# Nanobody variants against sulfur reduction protein DsrE

The target was bacterial sulfur reduction protein DsrE: MARNLQEVSTVEAQKKVLIIQTSGLKTPERIPAPFFIATTAAAMDMDATVVFTMQGASIVRKGAAERTRIKEGGATIASFLDQAIESGVKLMVCHQALDLVGMEPDDCIEAVQEVVGAAAMLDMALESDIVLTF

The starting binder was this nanobody, numbered sequentially along its chain: QVQLVETGGGLVQPGGSLRLSCTASGFSSIYAPEHWVRQAPGKGLEWLSSIGVKKSDKSYADSVKGRFTISRDNAKNTLYLQMNSLQPDDTAVYFCARGDRRRGSGAMAYWGQGTQVTVSS

Co-folded model of the target and the binder:
Amino acid sequence: MARNLQEVSTVEAQKKVLIIQTSGLKTPERIPAPFFIATTAAAMDMDATVVFTMQGASIVRKGAAERTRIKEGGATIASFLDQAIESGVKLMVCHQALDLVGMEPDDCIEAVQEVVGAAAMLDMALESDIVLTF
Amino acid sequence: QVQLVETGGGLVQPGGSLRLSCTASGFSSIYAPEHWVRQAPGKGLEWLSSIGVKKSDKSYADSVKGRFTISRDNAKNTLYLQMNSLQPDDTAVYFCARGDRRRGSGAMAYWGQGTQVTVSS
């Protein structure tokens, strides 16, 4: 094995995916794709993060995902959210989004461990290989 | 210009109680991990308690567990330390400190100037 493989690593630095979720519970049909993509990225050994912004913060209000279905008779939003969490997808929420939807950090599900502002989101975006907005 | 200001220190008899306050201003986000740290005369800094961005995420040093309670009022942007059953060994300058995601998770990036607590007969 070449020394460069050990120092640079033939396993390149883990790719980072940042998903900015702007849409919320009023458009439930828009929610599966970002979580499916995040879960897939984690399965591909990528560092996947979803930051909930604007109305997207409503998705992580305690109890909300369990009560919301993609369509009548279909899966709940919780099934996609739980799969992403189990796969190691990181969840964060924008503090201005919390204000918009009338939430505090304690109103969020346990998996949300960080509250970020615009500066932190820009820093994360600059460090990410892929940035997607939903 | 960010600022942390501690208040509520003073002289108290053994067994007494005090509540310290730390009011934050100038920060772009009101949500950050916050901490209480003290420095007794001639000693180093001692971490006492932390609270996360979620108010339910609290931790305590063994030396104060059961006697001290950390809390935060997000509307007032104010951190509290309720100190009960105070003893002479609790005499110190008490500081609040605040993390900043841009400076590393959990880091104590910002500090107040401190408030003196003296426990004496």

All structures and changes in binding were predicted by computation, and none was confirmed by measurement.

## CDR3 and CDR2

Upon mutation of Gly99 to Ala and Arg101 to Tyr in the binder's CDR3, the complex was predicted to form less readily than with the starting design. Gly99 had made no steady contact, whereas Arg101 had formed a salt bridge with target Glu114 and rested against Met124. The variant could not be placed reliably. Losing the charge pair was a plausible cause, though the two mutations were not separated.

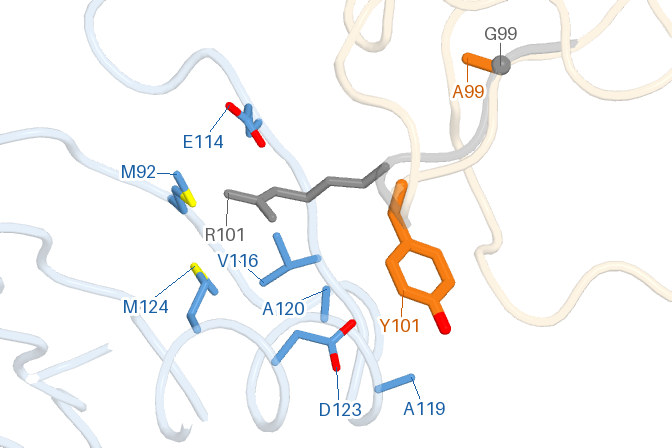
Arg101 to Tyr and Gly99 to Ala, laid onto the earlier pose near target Glu114 and Met124, with old side chains gray, new ones orange and target residues blue. Throughout, dashed lines are the polar contacts of just the one model drawn; only those that persist from model to model count as bonds in the text.

The modeled complex suggested that Val53 to Ile in CDR2, together with Arg103 to Tyr in CDR3, tightened binding. Valine had touched target Val115, while the larger isoleucine lay against Pro105, Gln113 and Glu114. Binder Ile30 also gained contact with target His95. Position 103 had no steady partner before or after, so a better fit at 53 was the likelier, though unproven, explanation. Both mutations were carried forward in the running best.

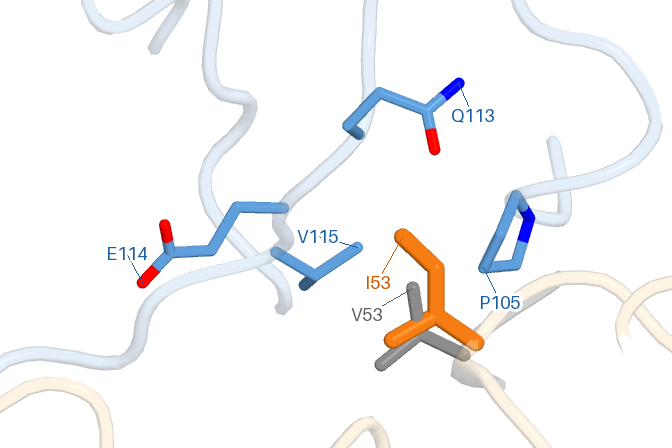
Val53 to Ile beside target Pro105, Gln113, Glu114 and Val115.

Once Arg102 in CDR3 was changed to Ser, the binder was expected to grip more loosely than the running best. Arginine had leaned on target Asp123 and formed a salt bridge with it, which a short, neutral serine cannot do. No dependable pose emerged to show what serine did instead.

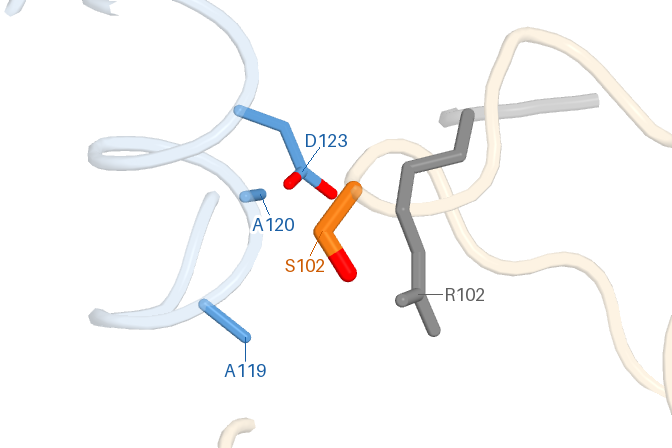
Arg102 to Ser, laid onto the earlier pose near target Ala119, Ala120 and Asp123.

With Ile53 to Arg applied, predicted binding was greatly reduced. Isoleucine had fitted against target Pro105, Gln113 and Glu114, and the variant's placement was uncertain. A long, charged side chain is costly to strip of water, and it probably suited this spot less than a compact hydrocarbon did, even with a glutamate nearby.

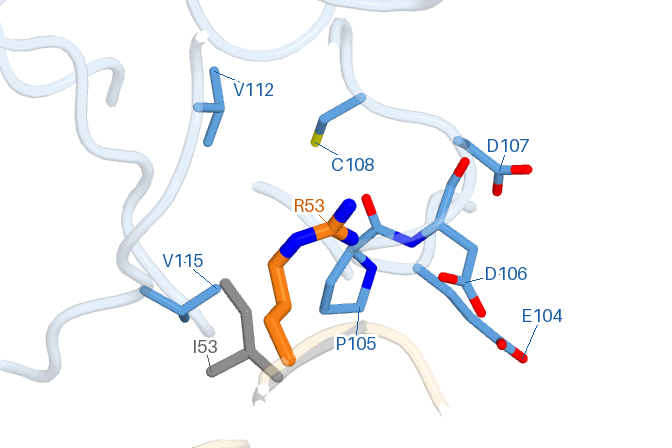
Ile53 to Arg, laid onto the earlier pose near target Glu104, Pro105, Asp106 and Val115.

For the variant combining Lys54 to Leu and Arg101 to Ser, computed affinity declined steeply relative to the running best. Lys54, in CDR2, had stretched along target Pro105 and Asp106 and hydrogen-bonded to the loop backbone at Ile109, Glu110 and Val112. A leucine side chain cannot donate such bonds, and serine cannot replace the salt bridge to target Glu114. Either loss could have mattered, and no clear binding mode was found.

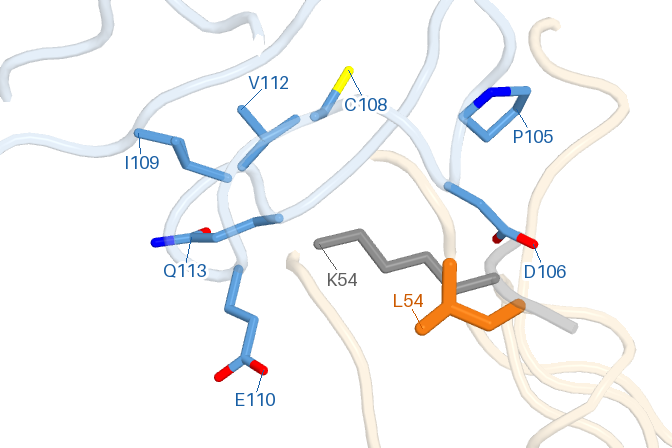
Lys54 to Leu among target Pro105, Asp106, Ile109, Glu110 and Val112.

## CDR1 and its neighboring loops

Upon mutation of Ser29 to Gly and Tyr31 to Trp in CDR1, the complex was predicted to form far less readily. Both original residues had touched target His95, and Tyr31 had also met Leu98, Pro105 and Val115. The new geometry was unresolved. Tryptophan may have been too bulky for the tyrosine's site, or glycine may have made the loop too flexible.

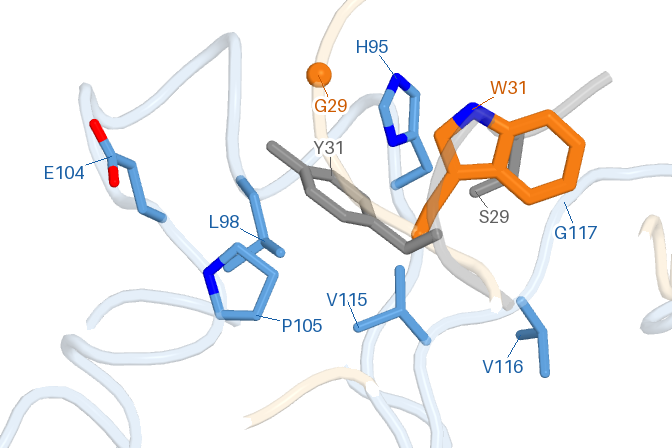
Tyr31 to Trp and Ser29 to Gly near target His95, Leu98, Pro105 and Val115.

Modeling suggested that Ile53 to Phe with Arg102 to Gly loosened binding greatly. The variant had no trustworthy pose. A rigid aromatic ring may have crowded the space isoleucine had filled beside target Pro105 and Gln113, while glycine gave up the salt bridge to target Asp123.

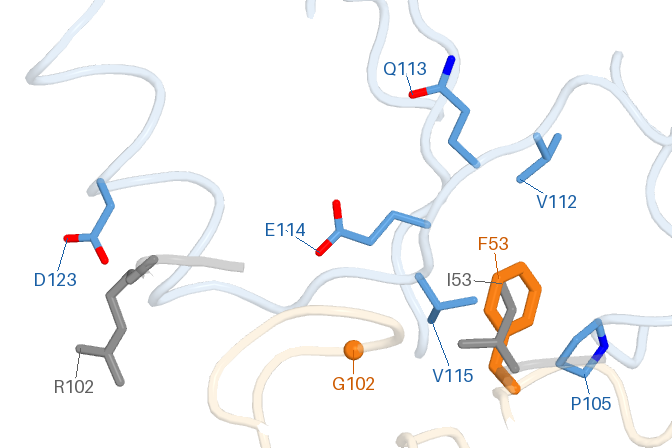
Ile53 to Phe and Arg102 to Gly with target Pro105, Gln113, Glu114 and Asp123.

Once Tyr31 to Leu and Arg102 to His were made, the binder was expected to grip far more loosely. Leucine lacks the flat ring that had lain among target His95, Leu98, Pro105 and Val115. Histidine, shorter than arginine and mostly neutral, was presumably a poorer partner for target Asp123. The new contacts could not be established.

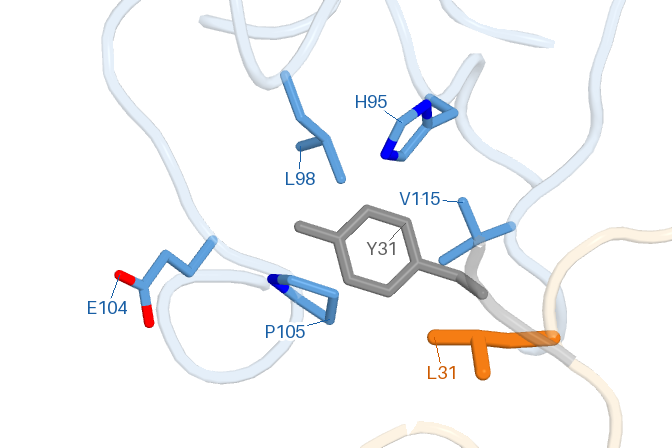
Tyr31 to Leu near target His95, Leu98, Pro105 and Val115.

With Lys55 to Asn and Arg102 to Tyr applied, predicted binding was sharply reduced. Lys55, in CDR2, had hydrogen-bonded to target Asp106 through its own backbone, which asparagine could in principle also do. However, both mutations removed positive charge near acidic target residues, including the partner of Asp123. Without a reliable model of the complex, this explanation remained an inference.

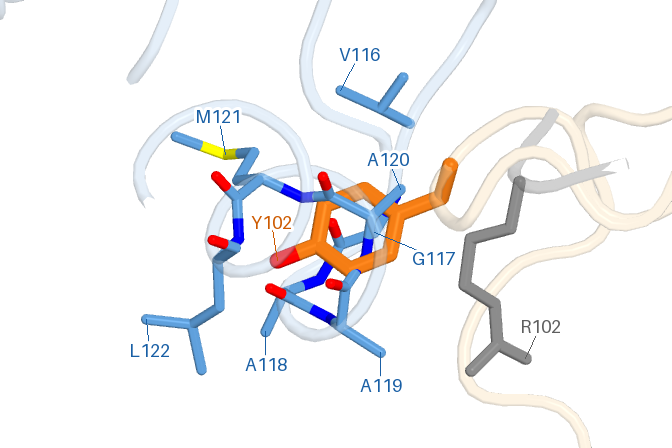
Arg102 to Tyr, laid onto the earlier pose near target Val116 through Leu122.

For Ile30 to Tyr combined with Arg101 to Tyr, computed affinity fell far below that of the running best. Ile30 had touched target His95, and Arg101 had lain across target Ala120 and Met124 while pairing with Glu114. The variant did not dock convincingly, perhaps because of added bulk in CDR1, lost charge in CDR3, or both.

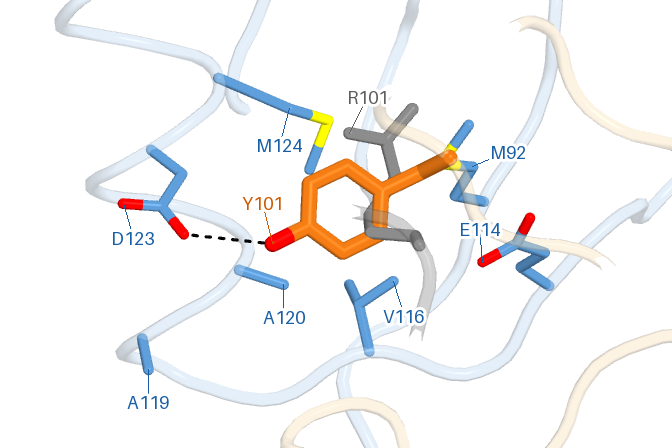
Arg101 to Tyr near target Met92, Glu114, Ala120 and Met124.

## Around target His95 and Ala120

Upon mutation of Ile30 to Pro and Arg102 to Ser, the complex was predicted to form more readily. Proline kept the contact with target His95, and Ser102 hydrogen-bonded to the backbone of target Ala120 in place of the salt bridge with Asp123. Target Glu104 gained a salt bridge from binder Lys55 and a hydrogen bond from framework Asn74, while binder Ser29 lost touch with target His95.

Arg102 to Ser alone had fared worse on the same background, so proline made the difference between these two variants, possibly by restricting the shape of CDR1. Whether proline would also help alongside Arg102 was not tested. Both mutations entered the running best.

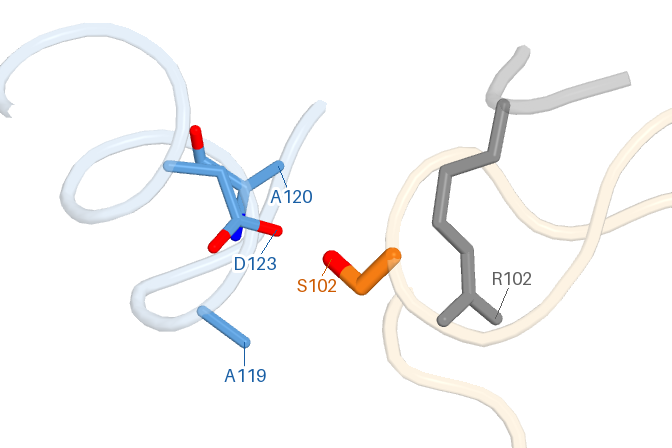
Arg102 to Ser near target Ala119, Ala120 and Asp123, with the old binder laid onto the new pose.

The modeled complex suggested that Ser28 to Asp, in CDR1, tightened binding. The residue kept its backbone hydrogen bond to target His95. Aspartate also nestled against target Gly117 and Ala119 and hydrogen-bonded to the backbone from Gly117 through Ala120, while binder Ser29 regained its contact with target His95. This stretch of the target begins a helix, where exposed backbone NH groups welcome a negative charge, so aspartate probably acted as a helix cap. Asp28 joined the running best.

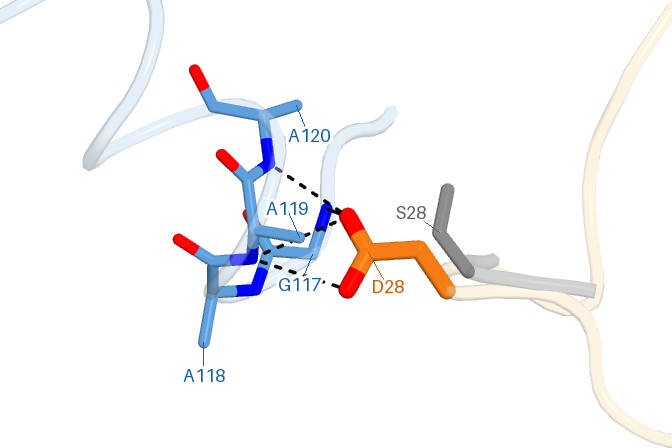
Ser28 to Asp beside target Gly117, Ala118, Ala119 and Ala120.

## Around target Ile109 to Glu114

Once Ile53 to Tyr and Lys54 to Arg were made, the binder was expected to grip far more loosely than the running best. Tyr53 touched target Pro105, Gln113 and Val115 and hydrogen-bonded to the Val112 backbone. Arg54 bonded to the target backbone at Cys108, Ile109 and Val112, but brought its positive charge close to target Lys62.

Binder Ser56 gained hydrogen bonding to target Asp106, whereas binder Ser29, Lys55 and Arg101 lost packing against target Val116, Asp106 and Met124, respectively. Charge repulsion and poorer packing may have outweighed the new bonds.

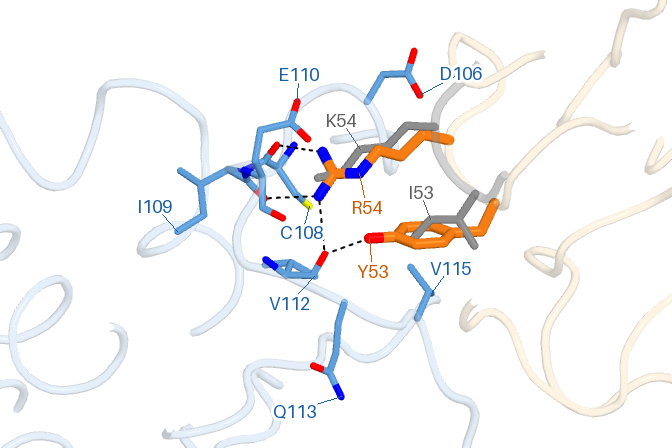
Lys54 to Arg and Ile53 to Tyr near target Cys108, Ile109, Val112 and Gln113.

With Lys54 to Leu and Arg101 to Tyr applied, predicted binding was much reduced. Leu54 merely touched target Glu110, without lysine's hydrogen bonds to the loop. Tyr101 lay against target Met92, Ala120 and Met124, but the salt bridge to Glu114 was gone, as was that between binder Lys55 and target Glu104. Binder Ser29 gained a hydrogen bond to the target's Val115 backbone, and binder Ile53 reached target Val112. These gains apparently could not replace the charged interactions.

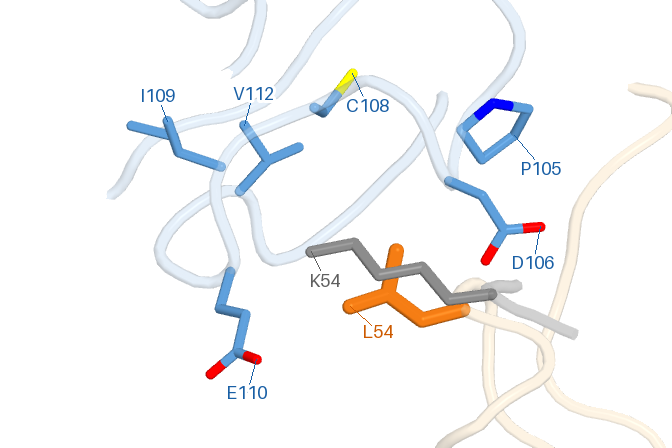
Lys54 to Leu near target Pro105, Asp106, Ile109 and Glu110.

For Lys54 to Asn with Arg101 to Leu, computed affinity dropped steeply. No pose was firm enough to interpret. Asparagine can donate hydrogen bonds, but it is neutral and was probably too short to reach the target backbone at Ile109 and Val112. Leucine offered no charge to target Glu114.

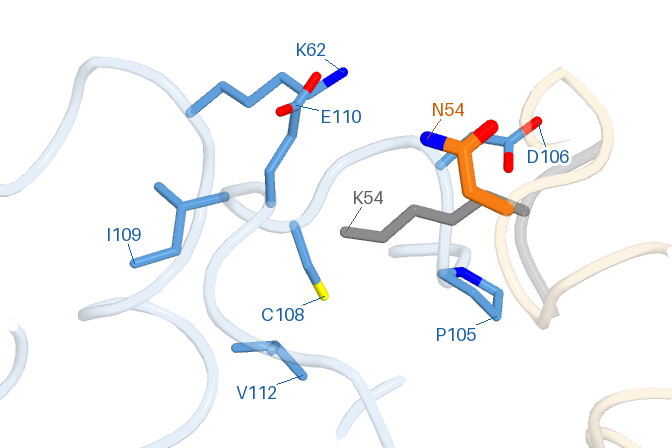
Lys54 to Asn near target Lys62, Asp106, Ile109 and Val112.

Upon mutation of Pro30 to Tyr and Arg101 to Tyr, the complex was predicted to form far less readily. Pro30 had rested on target His95, and Arg101 had engaged target Glu114 and Met124. The variant's orientation stayed in doubt, but it may have lost both the restraint on CDR1 and the charge pairing in CDR3.

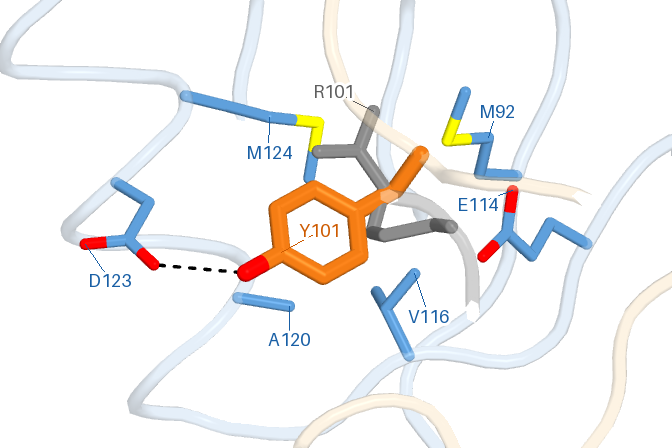
Arg101 to Tyr among target Met92, Glu114, Val116 and Met124.

## The whole interface

The best design overall carried Ser28 to Asp, Ile30 to Pro, Val53 to Ile, Arg102 to Ser and Arg103 to Tyr. It was predicted to bind far better than the starting design, with a confidently modeled interface.

Its sequence was: QVQLVETGGGLVQPGGSLRLSCTASGFDSPYAPEHWVRQAPGKGLEWLSSIGIKKSDKSYADSVKGRFTISRDNAKNTLYLQMNSLQPDDTAVYFCARGDRSYGSGAMAYWGQGTQVTVSS

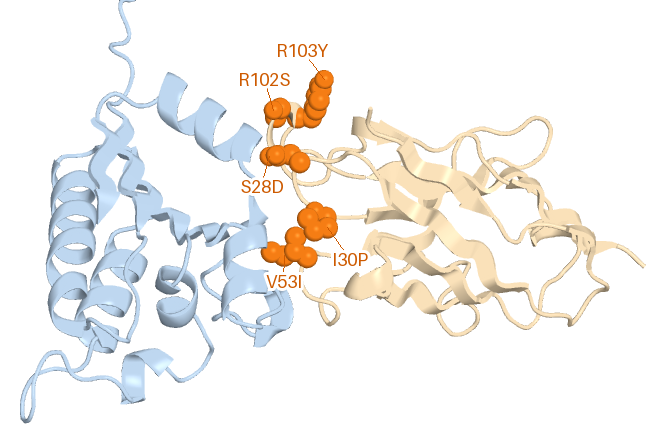
The final complex, with the target pale blue, the binder pale orange and side chains that differ from the start as orange spheres.

In CDR1, the predictions favored aspartate at 28 for the target backbone from Gly117 to Ala120, with Ser29, Pro30 and Tyr31 gathered around target His95. In CDR2, they favored a medium, branched hydrophobic residue at 53 against target Pro105, lysine at 54 to reach the target's loop backbone, and Lys55 beside target Glu104. In CDR3, they favored arginine at 101 opposite target Glu114, and serine at 102 only in the company of Pro30.

They disfavored arginine at 53, along with variants that put aromatic rings at 30 or 53 or replaced Tyr31, Lys54 or Arg101. Most of those mutations came in pairs, so the firmest single-position lessons were to place Asp at 28 and to avoid Arg at 53.